Recognition of a Chitinophaga DUF5017 Protein by a Helical Minibinder

A surface built from strands and loops asks a helical binder to do two things at once: cover nonpolar side chains and find partners for the polar groups between them. The site on this DUF5017 domain-containing protein from Chitinophaga poses that problem, mixing aliphatic and aromatic residues with hydroxyls, charges and exposed backbone.

Target sequence: MKTVLIILSILTMTVSCKKEPKLDTPDFNLTASSVTFEAGKEGQFDFEGTAGIISFYSGETGFEYAPPGTAGSVNKSVTVKGYSDARPTKFTYTYAAKGTYKAFFVAKNVNIYAGKEVVRAITVTVTD

Starting binder, 64 residues: SLRERVEAIIRYLEEHAQGDYGLQVILDALRDMLQALEHDDPESERQISRFLEAYIARVRREQQ

Here is the predicted structure of the unmutated complex.
Amino acid sequence: MKTVLIILSILTMTVSCKKEPKLDTPDFNLTASSVTFEAGKEGQFDFEGTAGIISFYSGETGFEYAPPGTAGSVNKSVTVKGYSDARPTKFTYTYAAKGTYKAFFVAKNVNIYAGKEVVRAITVTVTD
Amino acid sequence: SLRERVEAIIRYLEEHAQGDYGLQVILDALRDMLQALEHDDPESERQISRFLEAYIARVRREQQ
């Protein structure tokens, strides 16, 4: 009788249920802090890790990153990966004009309760 | 359509998520999802649809 109660108590303790799903911060990093591209030619960014969604803001007019909830947060991005399980390692983009751009990759994990993001900056120098 | 449903939720959050950073991140993610739908990616379409169904179900539960 007491032995059965002890066993049931131990089993109850080991079957403790967690009730809320945990949302991890994306593990996403660029391999460089700056790159140099030639205008009109395809440039490549390399990265490690992934997230549920990854977007790119080139830093060109109308494609500048702004934090969520700010006036610029509706600026256009370019999709690096859509909402999927894909794990790309690179992204290519062509800048038309010479200049120095502050570009951003924004990686997001989301569930129905919350979102977490990381923002990775990179300086792009575009030469003629 | 899936696009129209995503757009409706975006409009709702644009009106109701002010001052809530977590909802703003979800709103930005929905905007990214909407853009991904323009690229005819069937895997993204499936996962976005599943996300929306779950989100609507959550909202219904919380209104009780």

All structures here are predicted, and the binding outcomes are computed from their interfaces rather than measured. Each round alters the parent sequence, the best design so far, whose second and third helices face the target.

1. Were the binder to take on Ser44Thr, the predicted result would be little change in binding. On helix 3, serine hydrogen-bonds to the backbone of target Tyr83, whereas threonine rests against target Gly82. Binder Phe51 also loses contact with target Val110. Serine stays.

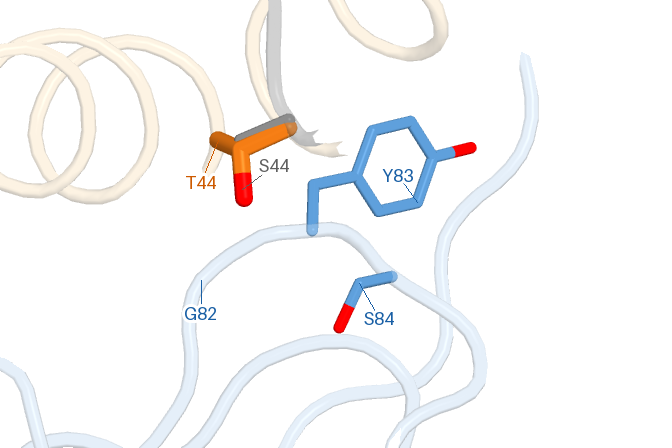
Ser44Thr beside target Gly82, Tyr83 and Ser84, with the old side chain gray, the new one orange and target residues blue. Dashes in these pictures mark polar contacts in a single prediction; the description keeps to bonds found in a majority of the models.

2. For the Ser44Glu variant, we expect stronger binding than the parent's. Glutamate lies against target Gly82 and hydrogen-bonds to its backbone instead of that of Tyr83. The longer side chain plausibly reaches a better partner in this loop, although binder Glu43 loses contact with target Ser84. Glu44 enters the parent sequence.

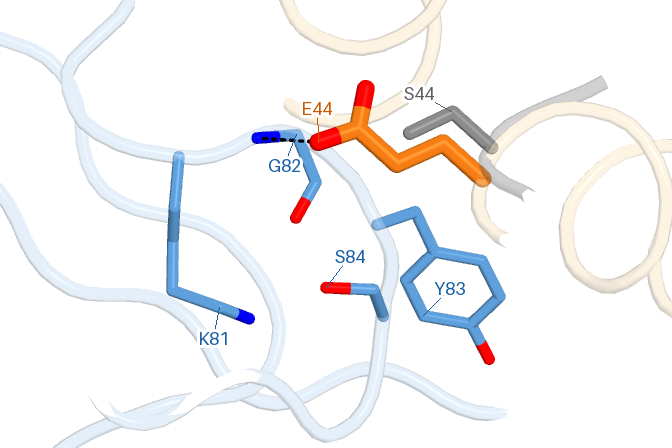
Ser44Glu beside target Lys81, Gly82, Tyr83 and Ser84.

3. Calculations indicate that Val25Ile with Ala54Asp is roughly neutral toward complex formation. On helix 2, isoleucine meets target Gly115 as valine does. On helix 3, aspartate leans on target Ile112, which alanine only grazes, and binder Met33 gains contact with target Ile53. The added contact brings no evident benefit, and neither mutation is kept.

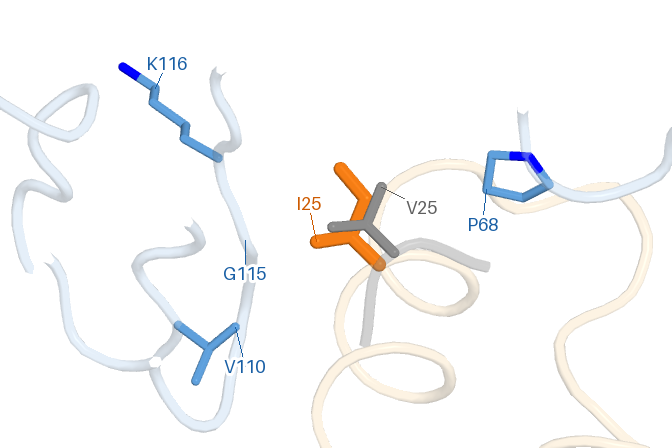
Val25Ile near target Pro68, Val110, Gly115 and Lys116.

4. Were the binder to adopt Val25Ile and Gln47Arg, the predicted result would be a large loss of binding. In the parent, Val25 touches target Gly115, and Gln47 on helix 3 lies against target Tyr83 and Ser84. The variant cannot be placed reliably. Since Ile25 is tolerated in round 3, suspicion falls on the long, charged arginine, though it is not tested alone. The parent stands.

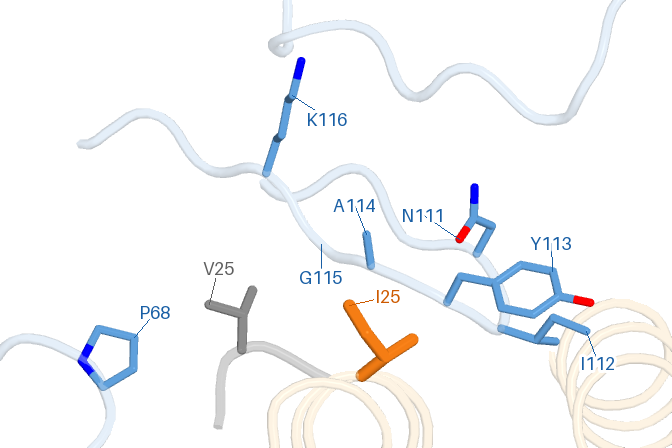
Val25Ile, with the variant laid onto the parent's pose, near target Pro68, Ala114, Gly115 and Lys116.

5. With Tyr21Phe and Arg31Glu, we expect binding on par with the parent's. On helix 2, Tyr21 rests on target Pro68 and Arg31 brushes target Val74. Neither replacement holds a steady contact, and binder Asp32 loses its hydrogen bond to target Ser55. The contacts do not explain why these losses cost so little. Neither mutation is retained.

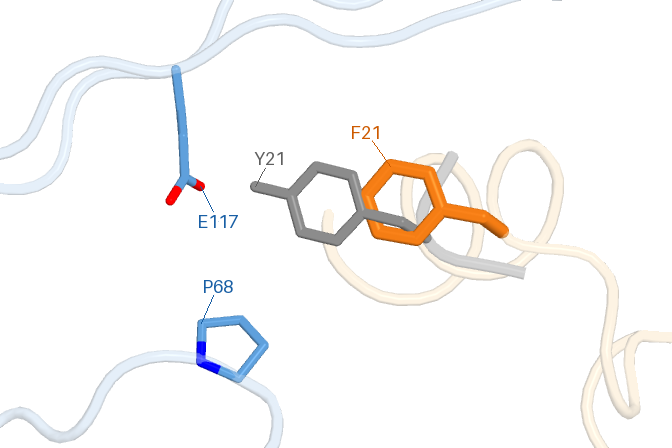
Tyr21Phe near target Pro68 and Glu117.

6. Calculations indicate that Gln47Ala with Ala54Val disfavors complex formation. Alanine at 47 still meets target Tyr83 but no longer reaches Ser84. Valine at 54 settles against target Ile112, and binder Met33 gains target Ile53. Reduced coverage of the Tyr83 loop may outweigh these gains, but the two effects cannot be separated. Both mutations are dropped.

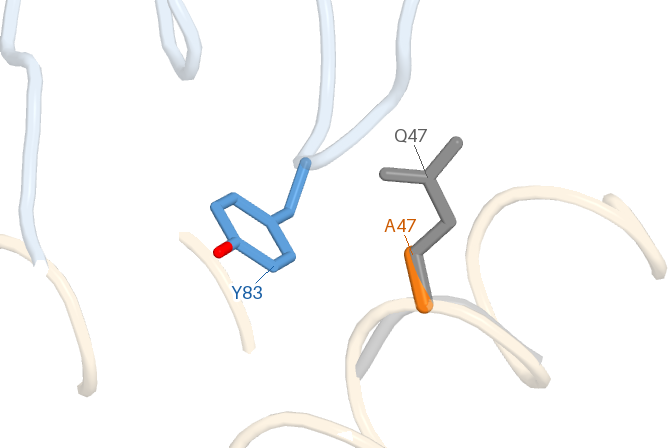
Gln47Ala beside target Tyr83, with the parent laid onto the new pose.

7. Were the binder to take on Glu44Asn, predicted binding would fall sharply. Asparagine hydrogen-bonds to the backbone of target Tyr83 instead of Gly82, and the binder shifts. Its Asp32 loses the bond to target Ser55, and its Gln47 leaves target Ser84. The shorter amide may find its partner only at the expense of the wider fit. Glu44 remains.

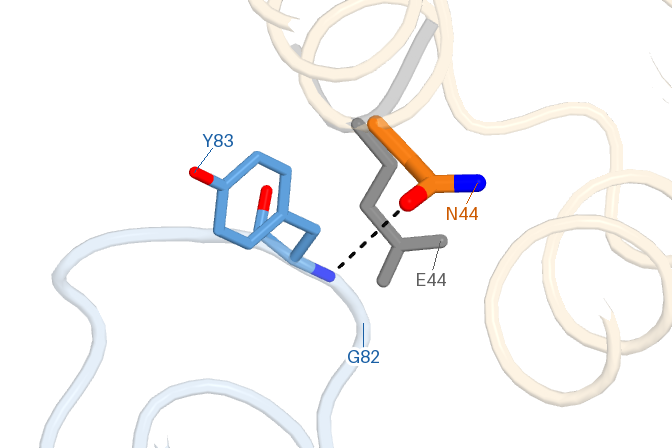
Glu44Asn beside target Gly82 and Tyr83, with the parent laid onto the new pose.

8. For Gln35Asn, we expect binding comparable to the parent's. From helix 2, the shorter amide keeps hydrogen bonds to target Thr79 and the backbone of target Ser77, losing the one to the Ser77 side chain. New contacts, binder Val25 with target Pro68 and binder Ala36 with Thr79, may compensate. The parent keeps glutamine.

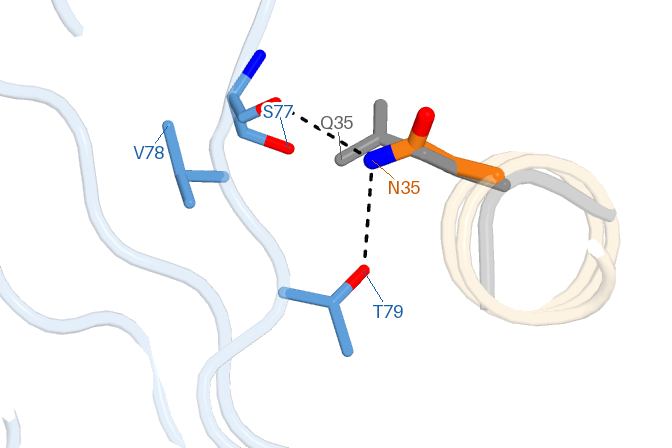
Gln35Asn beside target Ser77, Val78 and Thr79.

9. Calculations indicate that Met33Tyr strongly disfavors complex formation. Methionine on helix 2 sits against target Tyr83, while the variant yields no trustworthy arrangement. A rigid ring with a polar tip probably fits poorly where a flexible, nonpolar chain can adapt. Met33 stays.

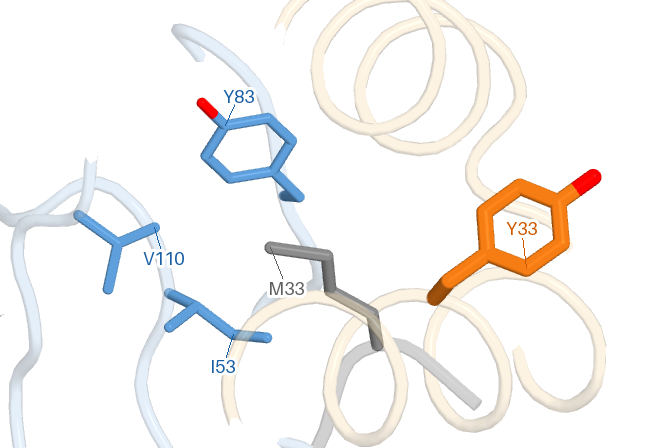
Met33Tyr, with the variant laid onto the parent's pose, near target Ile53, Tyr83 and Val110.

10. Were the binder to acquire Asp28Ser and Tyr55Phe, the predicted result would be a large improvement in binding. On helix 2, aspartate only skims target Pro68, Ser73 and Lys108, whereas serine hydrogen-bonds to Lys108. On helix 3, either ring at 55 covers target Ile112. Binder Gly22 gains a backbone-to-backbone hydrogen bond with target Gly115, while binder Arg31 and Met33 pick up target Val74 and Ile53, respectively. Binder Ala29 leaves target Val110. Smaller side chains may allow closer seating, but neither mutation can be credited alone. Both join the parent sequence.

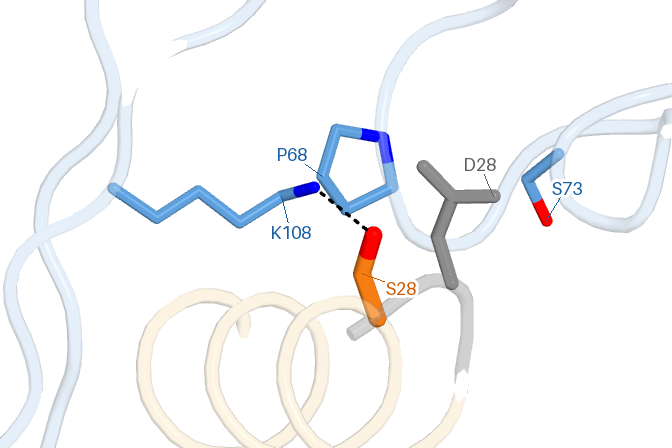
Asp28Ser near target Pro68, Ser73 and Lys108.

11. For Tyr21Phe with Arg31Gln, we expect weaker binding than the parent's. These positions release target Pro68 and Val74. Hydrogen bonds also disappear between binder Gly22, Gln24 and Asp32 and target Gly115, Gly69 and Ser55, respectively, although binder Ala29 and Ala36 gain contacts. The contrast with round 5 may reflect the different residue at 31, or a parent with more to lose along helix 2. The pair is set aside.

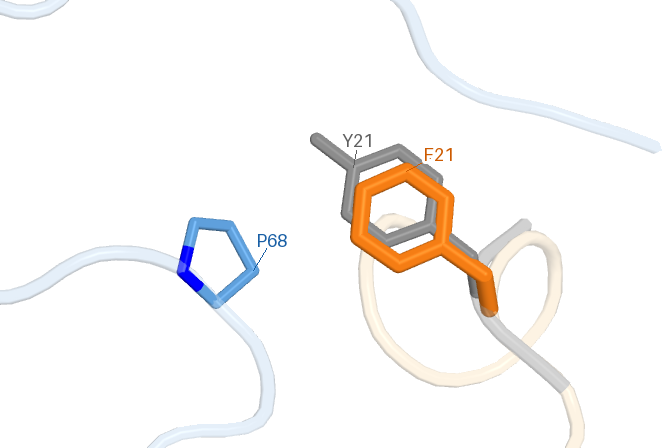
Tyr21Phe beside target Pro68, with the parent laid onto the new pose.

12. Calculations indicate that Glu44Trp disfavors association. The indole spreads over target Thr79, Lys81 and Gly82 but lacks glutamate's hydrogen bond to the Gly82 backbone and its contact with Tyr83. Binder Gly22 loses its bond to target Gly115, and binder Gln47 leaves target Ser84. Bulk appears a poor substitute for the polar interaction, and Glu44 is retained.

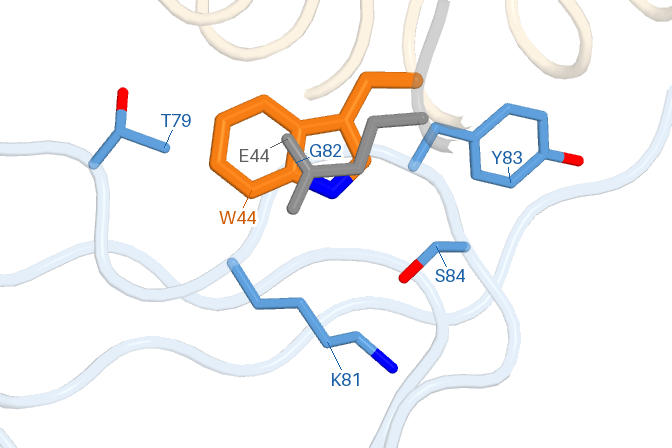
Glu44Trp near target Thr79, Lys81, Gly82 and Tyr83.

13. Were the binder to take on Ile26Leu, predicted binding would improve. On helix 2, leucine keeps isoleucine's contacts with target Val110 and Ala114 but gives up Tyr113. Binder Val25 now reaches target Glu117, and binder Ala29 meets target Lys108. Moving the branch point away from the backbone may help the helix settle against these strands. Leu26 is carried forward.

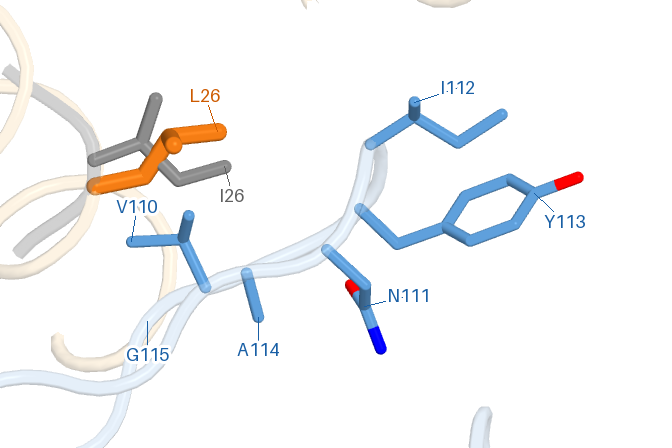
Ile26Leu beside the target segment from Val110 to Gly115.

14. For Leu26Met, we expect binding much like the parent's. Methionine keeps target Ala114 and trades Val110 for Ile112 and Tyr113, while binder Phe51 loses target Tyr83. This patch seems to accept either nonpolar chain, neither being branched next to the backbone. Leucine stays.

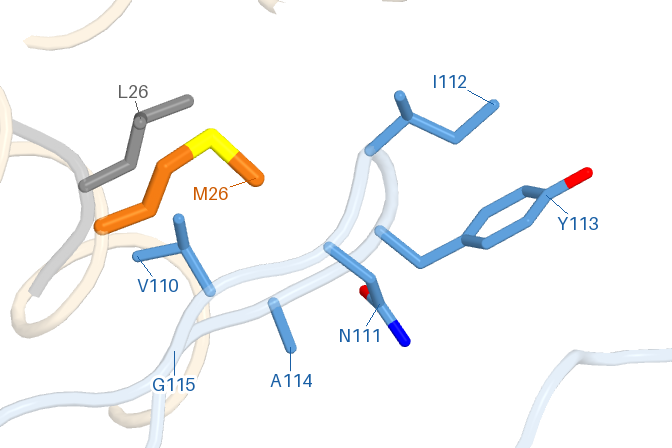
Leu26Met beside the target segment from Val110 to Gly115.

15. Calculations indicate that Ala54Tyr works against complex formation. Despite its size, tyrosine only grazes target Ile112, as alanine does. Binder Arg58 exchanges its hydrogen bond to the Ile112 backbone for one to target Tyr113, and binder Ala29 loses target Lys108. The ring may disturb its neighbor while contributing little itself. Alanine is kept.

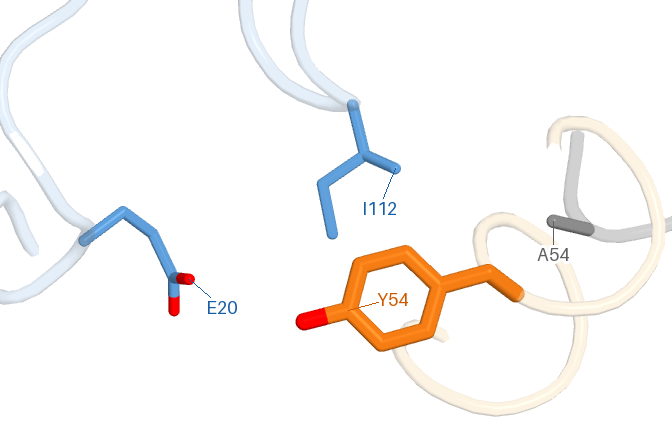
Ala54Tyr with target Glu20 and Ile112.

16. Were the binder to adopt Asp32Trp and Gln35Tyr, the predicted result would be a large loss of binding. In the parent, Asp32 touches target Ile53, hydrogen-bonds to target Ser55 and forms a salt bridge with target Lys108, while Gln35 bonds to target Ser77 and Thr79. No dependable placement emerges for the variant. The large rings probably disrupt this polar network, though their separate effects are unknown. Neither is kept.

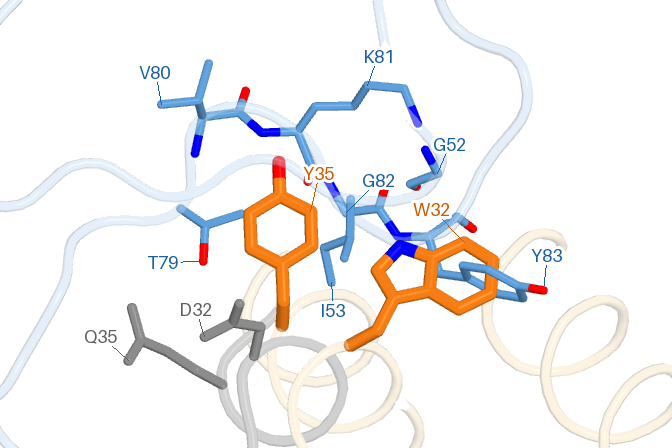
Asp32Trp and Gln35Tyr, with the variant laid onto the parent's pose, near target Ile53, Thr79 and Tyr83.

The best design of the series carries Ile26Leu, Asp28Ser, Ser44Glu and Tyr55Phe. Its interface is modelled with confidence, and its predicted binding is far better than the starting binder's.

Final sequence: SLRERVEAIIRYLEEHAQGDYGLQVLLSALRDMLQALEHDDPEEERQISRFLEAFIARVRREQQ

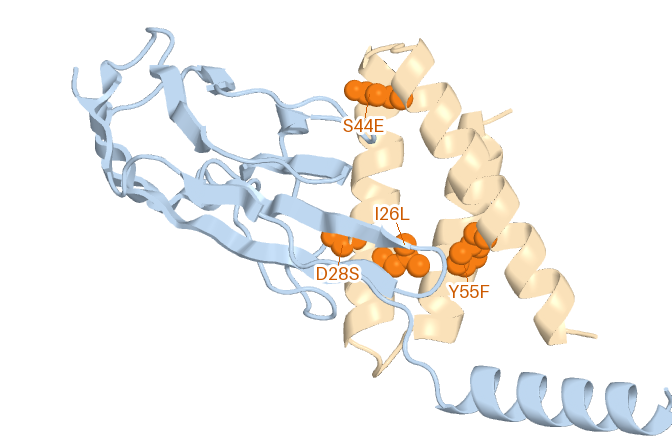
The final complex, with the target pale blue, the binder pale orange and side chains that differ from the start as orange spheres.

On binder helix 2, the predictions favor leucine or methionine at 26 against target Ala114, and flexible methionine at 33 against target Ile53 and Tyr83. Polar partners lie alongside: Ser28 and Asp32 for target Lys108, and an amide at 35 for target Ser77 and Thr79. Ser28 is supported only together with Phe55, a pairing that also brings the binder's Gly22 backbone to target Gly115.

On helix 3, they favor glutamate at 44 for the backbone of target Gly82, and retaining Gln47 against target Tyr83 and Ser84. Binder Phe51, Phe55 and Arg58 gather around target Ile112, where alanine suffices at 54. The predictions argue against asparagine or tryptophan at 44, tyrosine at 33 or 54, and paired aromatics at 32 and 35, and they counsel caution in replacing Tyr21 and Arg31 together. At this site they favor well-placed hydrogen bonds and closely fitting nonpolar chains over added bulk.